The site on this target, a bacterial protein containing a methylated-DNA-[protein]-cysteine S-methyltransferase DNA binding domain, posed a mixed chemical problem. Its largely helical surface set alanines, leucines and prolines beside an aspartate and several basic residues, so a binder had to cover apolar groups without leaving nearby charges buried and unpaired.

Target: MNARPGGGAQPHDRPNQETDVAPARSPRPAARSPRSFGSRVYGLVRRIPRGRVVSYGGVAAMLGSPRAARGVGYALSALGPETNVPWWRVVNRNGEISIKGDPALAALQRSLLKKEGVSFSRAGRIDWTRFGWRGPRGGASA

Starting nanobody: EVQLVESGGGVVQPGGSLRLSCVASRIDVRNSVIAWYRQTPGNQRDWLATIVNEDLTEYADSVKGRFTVSRDNAKNTVYLQMNSLRPEDTALYYCRDVLNNYWGQGTLVTVSS

Predicted structure:
Amino acid sequence: MNARPGGGAQPHDRPNQETDVAPARSPRPAARSPRSFGSRVYGLVRRIPRGRVVSYGGVAAMLGSPRAARGVGYALSALGPETNVPWWRVVNRNGEISIKGDPALAALQRSLLKKEGVSFSRAGRIDWTRFGWRGPRGGASA
Amino acid sequence: EVQLVESGGGVVQPGGSLRLSCVASRIDVRNSVIAWYRQTPGNQRDWLATIVNEDLTEYADSVKGRFTVSRDNAKNTVYLQMNSLRPEDTALYYCRDVLNNYWGQGTLVTVSS
Repeated sequence: MNARPGGGAQPHDRPNQETDVAPARSPRPAARSPRSFGSRVYGLVRRIPRGRVVSYGGVAAMLGSPRAARGVGYALSALGPETNVPWWRVVNRNGEISIKGDPALAALQRSLLKKEGVSFSRAGRIDWTRFGWRGPRGGASA
Repeated sequence: EVQLVESGGGVVQPGGSLRLSCVASRIDVRNSVIAWYRQTPGNQRDWLATIVNEDLTEYADSVKGRFTVSRDNAKNTVYLQMNSLRPEDTALYYCRDVLNNYWGQGTLVTVSS
């Protein structure tokens, strides 16, 4: 029996391979999929600890679909504003928040990460060695 | 429906200061993400600053150190304090409710001798 992911709100974002910021807005329904990719994205992203980050590609890889980084971005962009999914903890592979789509949503993401203690270099990059999350390393599924 | 009304624009000399106001209705700024933008003719709107719930703020590099965003929850108002104004700050200034994607009508700031 699979737990249903919570979530009312979805980010608004246009994901690509390196796409970064996933603005939050209402979830897009996946009514016909019993285990939608988006649902699996949300479940994994909820496990990212406060003050840690993962790339879109990292999320995709942890889900067994390493080429699906765009799909991760799309799923996160479908989240609404009252979501409990910590979408702001997902950044691009360079540790950057993209301002290309929506700079105000990028600013929101930066603010949320700073509140969690994540720091940015002058170039706007997050240090992966300090803040990267390596996934749920066997703890949940040994 | 969200309504945002900007005010406080006017004419000011270089080096001067202005405070813009964004009065909101039908939302509570305490729980909202409000951003300031500006626009010159023929150009897209440029993001300037965002205030997030709990007074987390972010600024565009072009205004960092000169502009400050703040809010007054009792008046349901977000402010943009603009200091050390330059002629290139001349623009129409908007506030935006980021999550609902609603824009105010704008207030004009002119910086000239």

All structures and binding outcomes here came from computation, and none was measured. Residues are numbered sequentially along each chain, without an antibody numbering scheme. Each variant was built on and compared with the reference, the best design up to that point.

## Variant 1: A35D

Ala35, in the binder's CDR1, only grazed target Ala104. With A35D, predicted binding was reduced, and no reliable pose emerged. A carboxylate facing a methyl group would probably shed water without finding a partner.

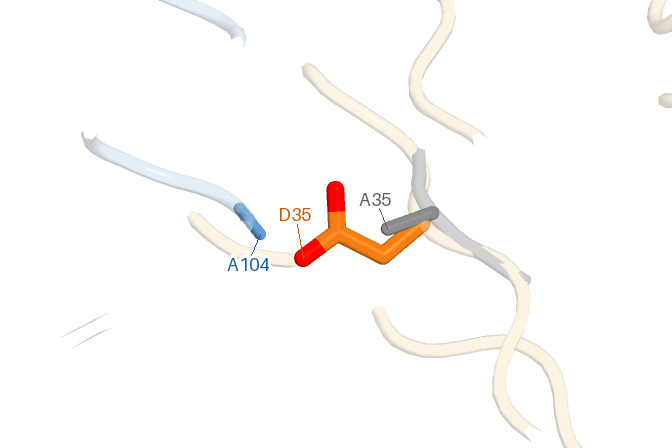
A35D overlaid on the earlier pose near Ala104, with the old side chain gray, the new one orange and target residues blue. These views use one predicted model apiece and draw its polar contacts as dashes; only those that persist from model to model count as bonds in the text.

## Variant 2: L56A, L99F, N101D

Binder Leu56 in CDR2 lay against target Ser111 and Lys115. In CDR3, Leu99 rested on target Pro81, while Asn101 had no persistent partner. Combining L56A, L99F and N101D was predicted to destabilize the complex. The pose was too uncertain to separate the effects of the trimmed leucine, added ring and new charge.

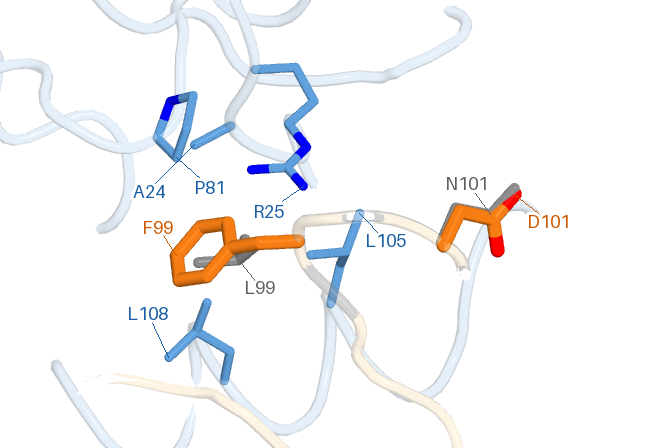
L99F and N101D overlaid on the earlier pose, with target Pro81, Leu105 and Leu108.

## Variant 3: V98M

V98M lengthened a CDR3 side chain that covered target Ala104 and Leu105. The variant scored below the reference and could not be placed with confidence. Methionine kept the apolar character, so its shape may have suited this particular arrangement less well.

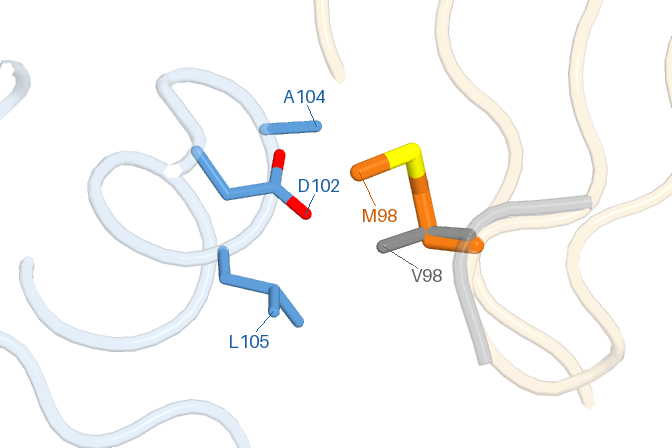
V98M overlaid on the earlier pose, beside target Asp102, Ala104 and Leu105.

## Variant 4: D28I, N31K

D28I and N31K changed CDR1 residues that made no lasting contact with the target. Predicted binding improved, and this variant became the reference. The pose shifted, but neither new side chain found a steady partner, leaving the gain unexplained by their contacts.

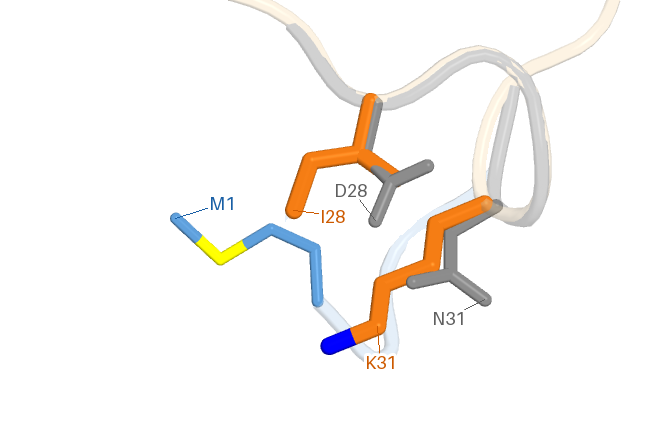
D28I and N31K near target Met1, with the old binder overlaid on the new pose.

## Variant 5: V98Y, N100L

In CDR3, Val98 still covered target Ala104 and Leu105, and Asn100 brushed Pro81. The V98Y and N100L pair ranked far worse, with no dependable pose. Tyrosine may have been too bulky for that patch, although the leucine could also have contributed.

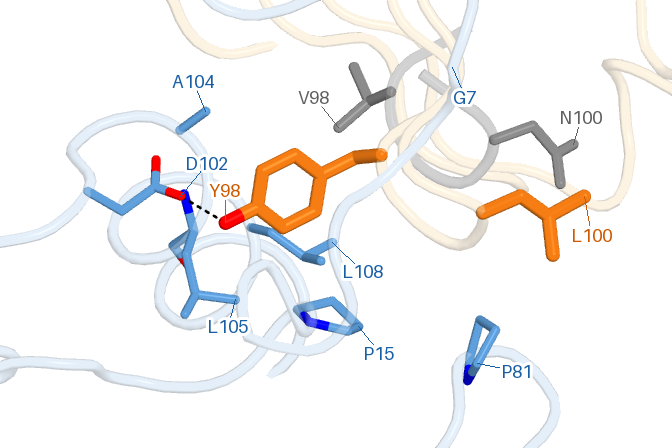
V98Y and N100L, with target residues including Pro81, Ala104 and Leu105.

## Variant 6: V33G

V33G removed the CDR1 side chain that pressed against target Leu108. It scored far above the reference and was carried forward.

Gly33 hardly reached Leu108, but the binder repositioned: its Lys31 now met target Trp88, and its Leu99 lay against Pro81 and Trp87. The benefit probably came from this new seating, which the missing side chain or freer backbone may have allowed.

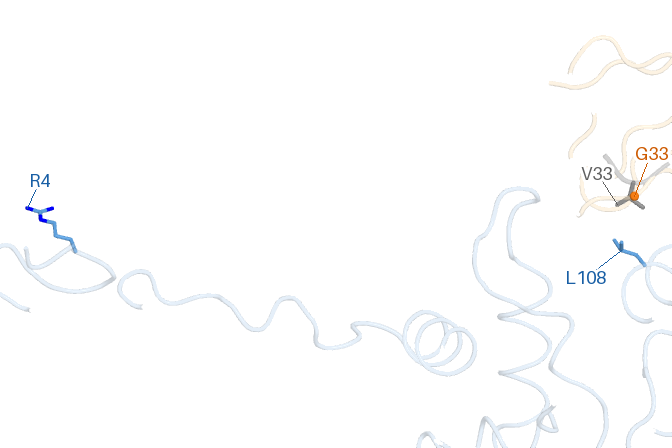
V33G, with target Arg4 and Leu108.

## Variant 7: G33V, L56P, V98M

G33V restored valine where glycine had skimmed target Leu108. L56P replaced the leucine lying on Ser111 and Lys115, and V98M lengthened a side chain that by now touched Ala104, Leu105 and Leu108. Together they were predicted to stabilize the complex, giving a new reference.

The pose moved again. Val33 regained its hold on Leu108, Met98 covered the same residues as its predecessor, and Pro56 had no steady contact. Binder Lys31 traded target Trp88 for a backbone hydrogen bond to Lys115. In the framework, Tyr37 and Trp47 left target Ala104, and Tyr37 instead lay against Asp102 and hydrogen-bonded to it.

Proline may have reshaped CDR2, but no mutation could be credited alone. Since V98M by itself had ranked worse and V33G far better, the preferences at these positions apparently depended on their surroundings.

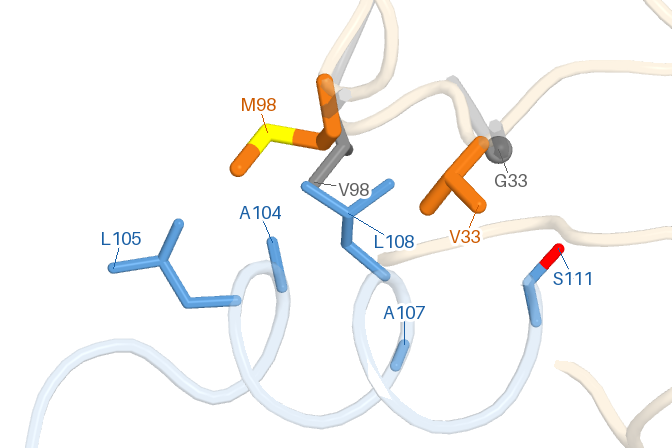
G33V and V98M near target Ala104, Leu105 and Leu108, with the old binder overlaid on the new pose.

## Variant 8: V33I, E54L

V33I enlarged the residue on target Leu108. E54L replaced a CDR2 glutamate that hydrogen-bonded to target Ser111 and held Lys114 through packing and a backbone hydrogen bond. Predicted binding was sharply reduced.

In a shifted pose, Ile33 sat on Ala107 and Leu54 had no steady partner. Binder Thr50 gained contact with Ala104, but Lys31 lost its bond to Lys115, and Asp55 lost its salt bridges with Arg110 and Lys114. The added apolar contact apparently could not replace this polar network.

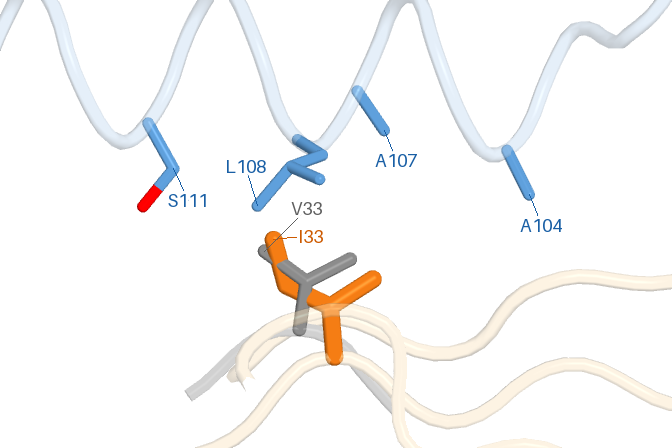
V33I, with target Ala104, Ala107, Leu108 and Ser111.

## Variant 9: T50S, D55F, E58Y

In CDR2, Thr50 lightly touched target Ala104 and Ala107, Asp55 formed salt bridges with Arg110 and Lys114, and Glu58 paired with Arg110. The combination of T50S, D55F and E58Y scored far below the reference and gave no trustworthy pose. Neutral rings in place of acids probably left the target's basic patch without countercharge, though the serine's role was not isolated.

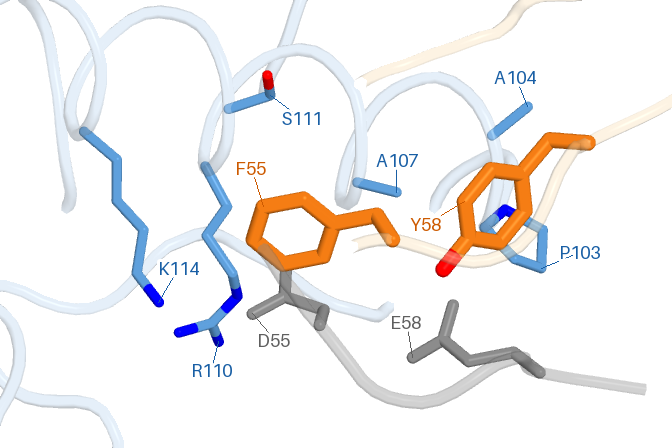
D55F and E58Y, with target residues including Ala107, Arg110 and Lys114.

## Variant 10: D55G

D55G alone removed the carboxylate that bridged target Arg110 and Lys114. This was predicted to destabilize the complex greatly, and the binder's placement became uncertain. The result supported a central role for that acid, although glycine may also have loosened the loop.

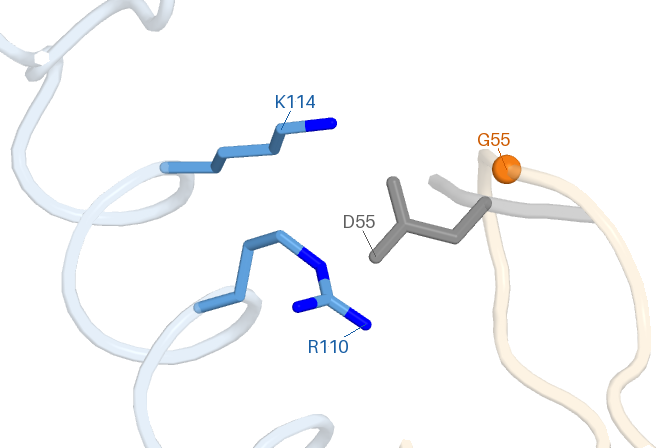
D55G overlaid on the earlier pose, beside target Arg110 and Lys114.

## Variant 11: K31T, E58D, M98V

K31T changed the residue with a backbone hydrogen bond to target Lys115, E58D shortened an acid paired with Arg110, and M98V shortened the side chain over Ala104, Leu105 and Leu108. The variant ranked far worse.

Val98 kept those apolar partners, but Thr31 and Asp58 had no lasting contacts. As the pose shifted, binder Glu54 also released Ser111, and Asp55 released Arg110. Aspartate may have been too short at position 58, though any of the mutations could have moved the binder.

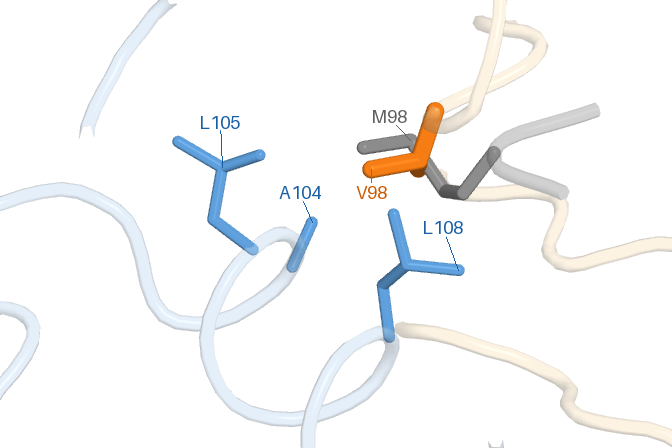
M98V, with target Ala104, Leu105 and Leu108.

## Variant 12: T50I, N101V

Binder Thr50 just reached target Ala104 and Ala107, while Asn101 now rested on Pro81. Making both apolar with T50I and N101V greatly reduced predicted binding.

Ile50 settled on Ala107, and Val101 lost Pro81. The shifted binder placed Tyr37 and Trp47 on target Ala104 and Val52 on Ser111, but its Lys31, Glu54 and Asp55 gave up their links to Lys115, Ser111 and Arg110, respectively. Extra packing again seemed a poor exchange for polar bonds.

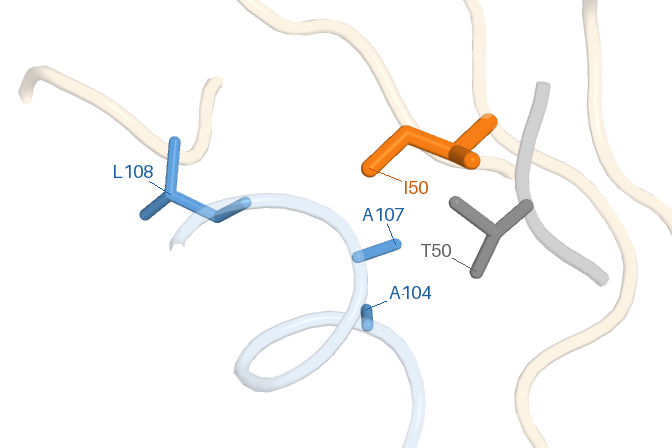
T50I, with target Ala104, Ala107 and Leu108.

## Variant 13: V33N

V33N put a polar amide of similar size where valine met target Leu108. It scored far below the reference.

Asn33 still touched Leu108, yet the bonds from binder Lys31, Glu54 and Asp55 to target Lys115, Ser111 and Arg110 disappeared. An amide probably sat poorly against leucine, and the disturbance appeared to spread to the polar contacts.

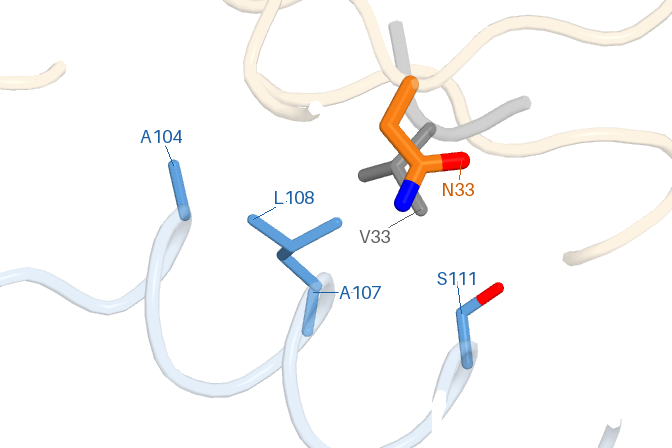
V33N, with target Ala104, Ala107, Leu108 and Ser111.

## Variant 14: K31D, V33W

K31D reversed the charge of the residue bonded to target Lys115, and V33W placed an indole where valine had touched Leu108. The pair ranked far worse and yielded no credible pose. Tryptophan may have crowded the helix, but the charge reversal could not be excluded as a cause.

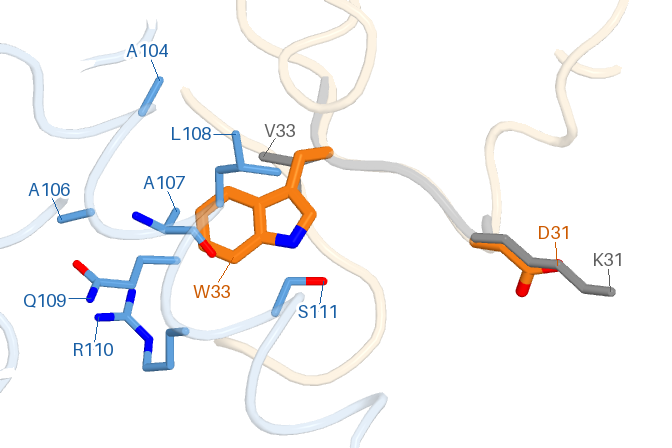
K31D and V33W overlaid on the earlier pose, with target residues including Ala107, Leu108 and Ser111.

## Variant 15: M98F

M98F exchanged the flexible chain over target Ala104, Leu105 and Leu108 for a rigid ring. Predicted binding fell steeply, and no well-defined pose remained. Together with the earlier tyrosine variant, this suggested that the patch accommodated aliphatic chains more readily than aromatic ones.

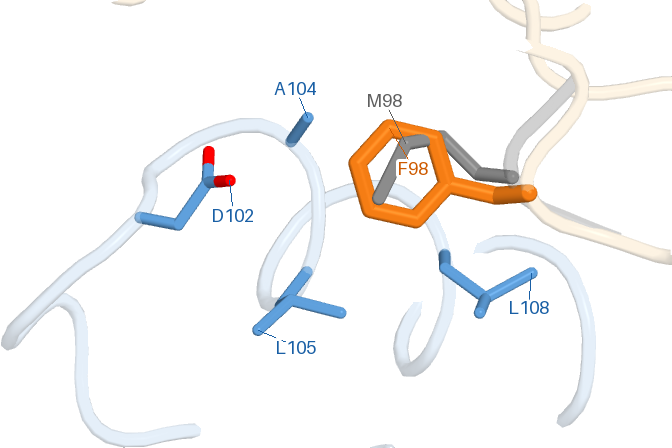
M98F overlaid on the earlier pose, with target Asp102, Ala104, Leu105 and Leu108.

## Variant 16: A35V, V52I, L99M

Binder Ala35 grazed target Ala104, Val52 grazed Ser111, and Leu99 lay on Leu108. Together, A35V, V52I and L99M scored far below the reference, without a reliable pose. The added bulk at positions 35 and 52 may have held the helix away, but the individual effects remained unresolved.

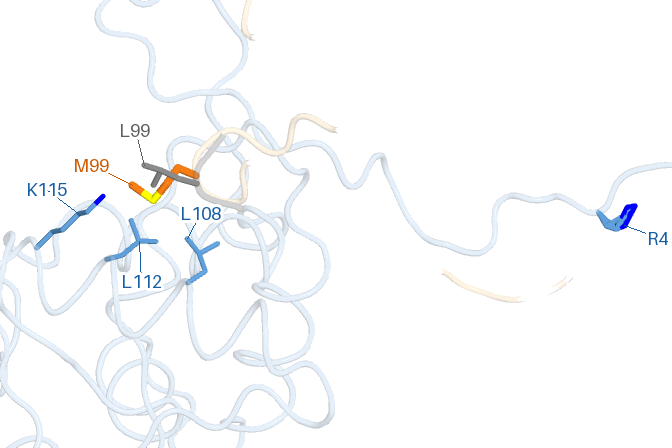
L99M, with target Arg4, Leu108, Leu112 and Lys115.

## The resulting design

Variant 7 was the best overall, differing from the start by D28I, N31K, L56P and V98M. It ranked far better than the starting nanobody, and its predicted interface was moderately confident.

Final nanobody: EVQLVESGGGVVQPGGSLRLSCVASRIIVRKSVIAWYRQTPGNQRDWLATIVNEDPTEYADSVKGRFTVSRDNAKNTVYLQMNSLRPEDTALYYCRDMLNNYWGQGTLVTVSS

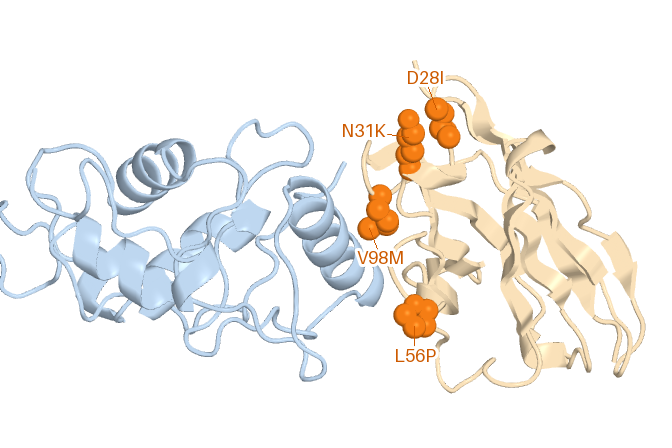
The final complex, with the target pale blue, the binder pale orange and side chains that differ from the start as orange spheres.

## What the predictions favored

The predictions favored an aliphatic center, with binder Met98 over target Ala104, Leu105 and Leu108, and with Val33 and Leu99 also on Leu108. Position 33 did well with valine or, in another pose, glycine. Methionine at position 98 was favored only in combination with other mutations.

Around that center, they favored acids in CDR2: Asp55 against target Arg110 and Lys114, Glu58 against Arg110, and Glu54 hydrogen-bonded to Ser111. Asp55 had the clearest support from a single mutation. Binder Lys31 added a backbone hydrogen bond to Lys115. Binder Tyr37 and Arg96 met target Asp102 with a hydrogen bond and a salt bridge, while Trp47 covered Pro103 and Asn101 rested on Pro81. Positions 37, 47 and 96 were never varied.

The predictions argued against removing the CDR2 acids, placing an aromatic ring at position 98, an amide at 33 or an acid at 35. Variants with side chains larger than valine at 33 also ranked far worse, though always with a second mutation. In the final pose, added apolar contact was disfavored whenever it came at the cost of the polar network.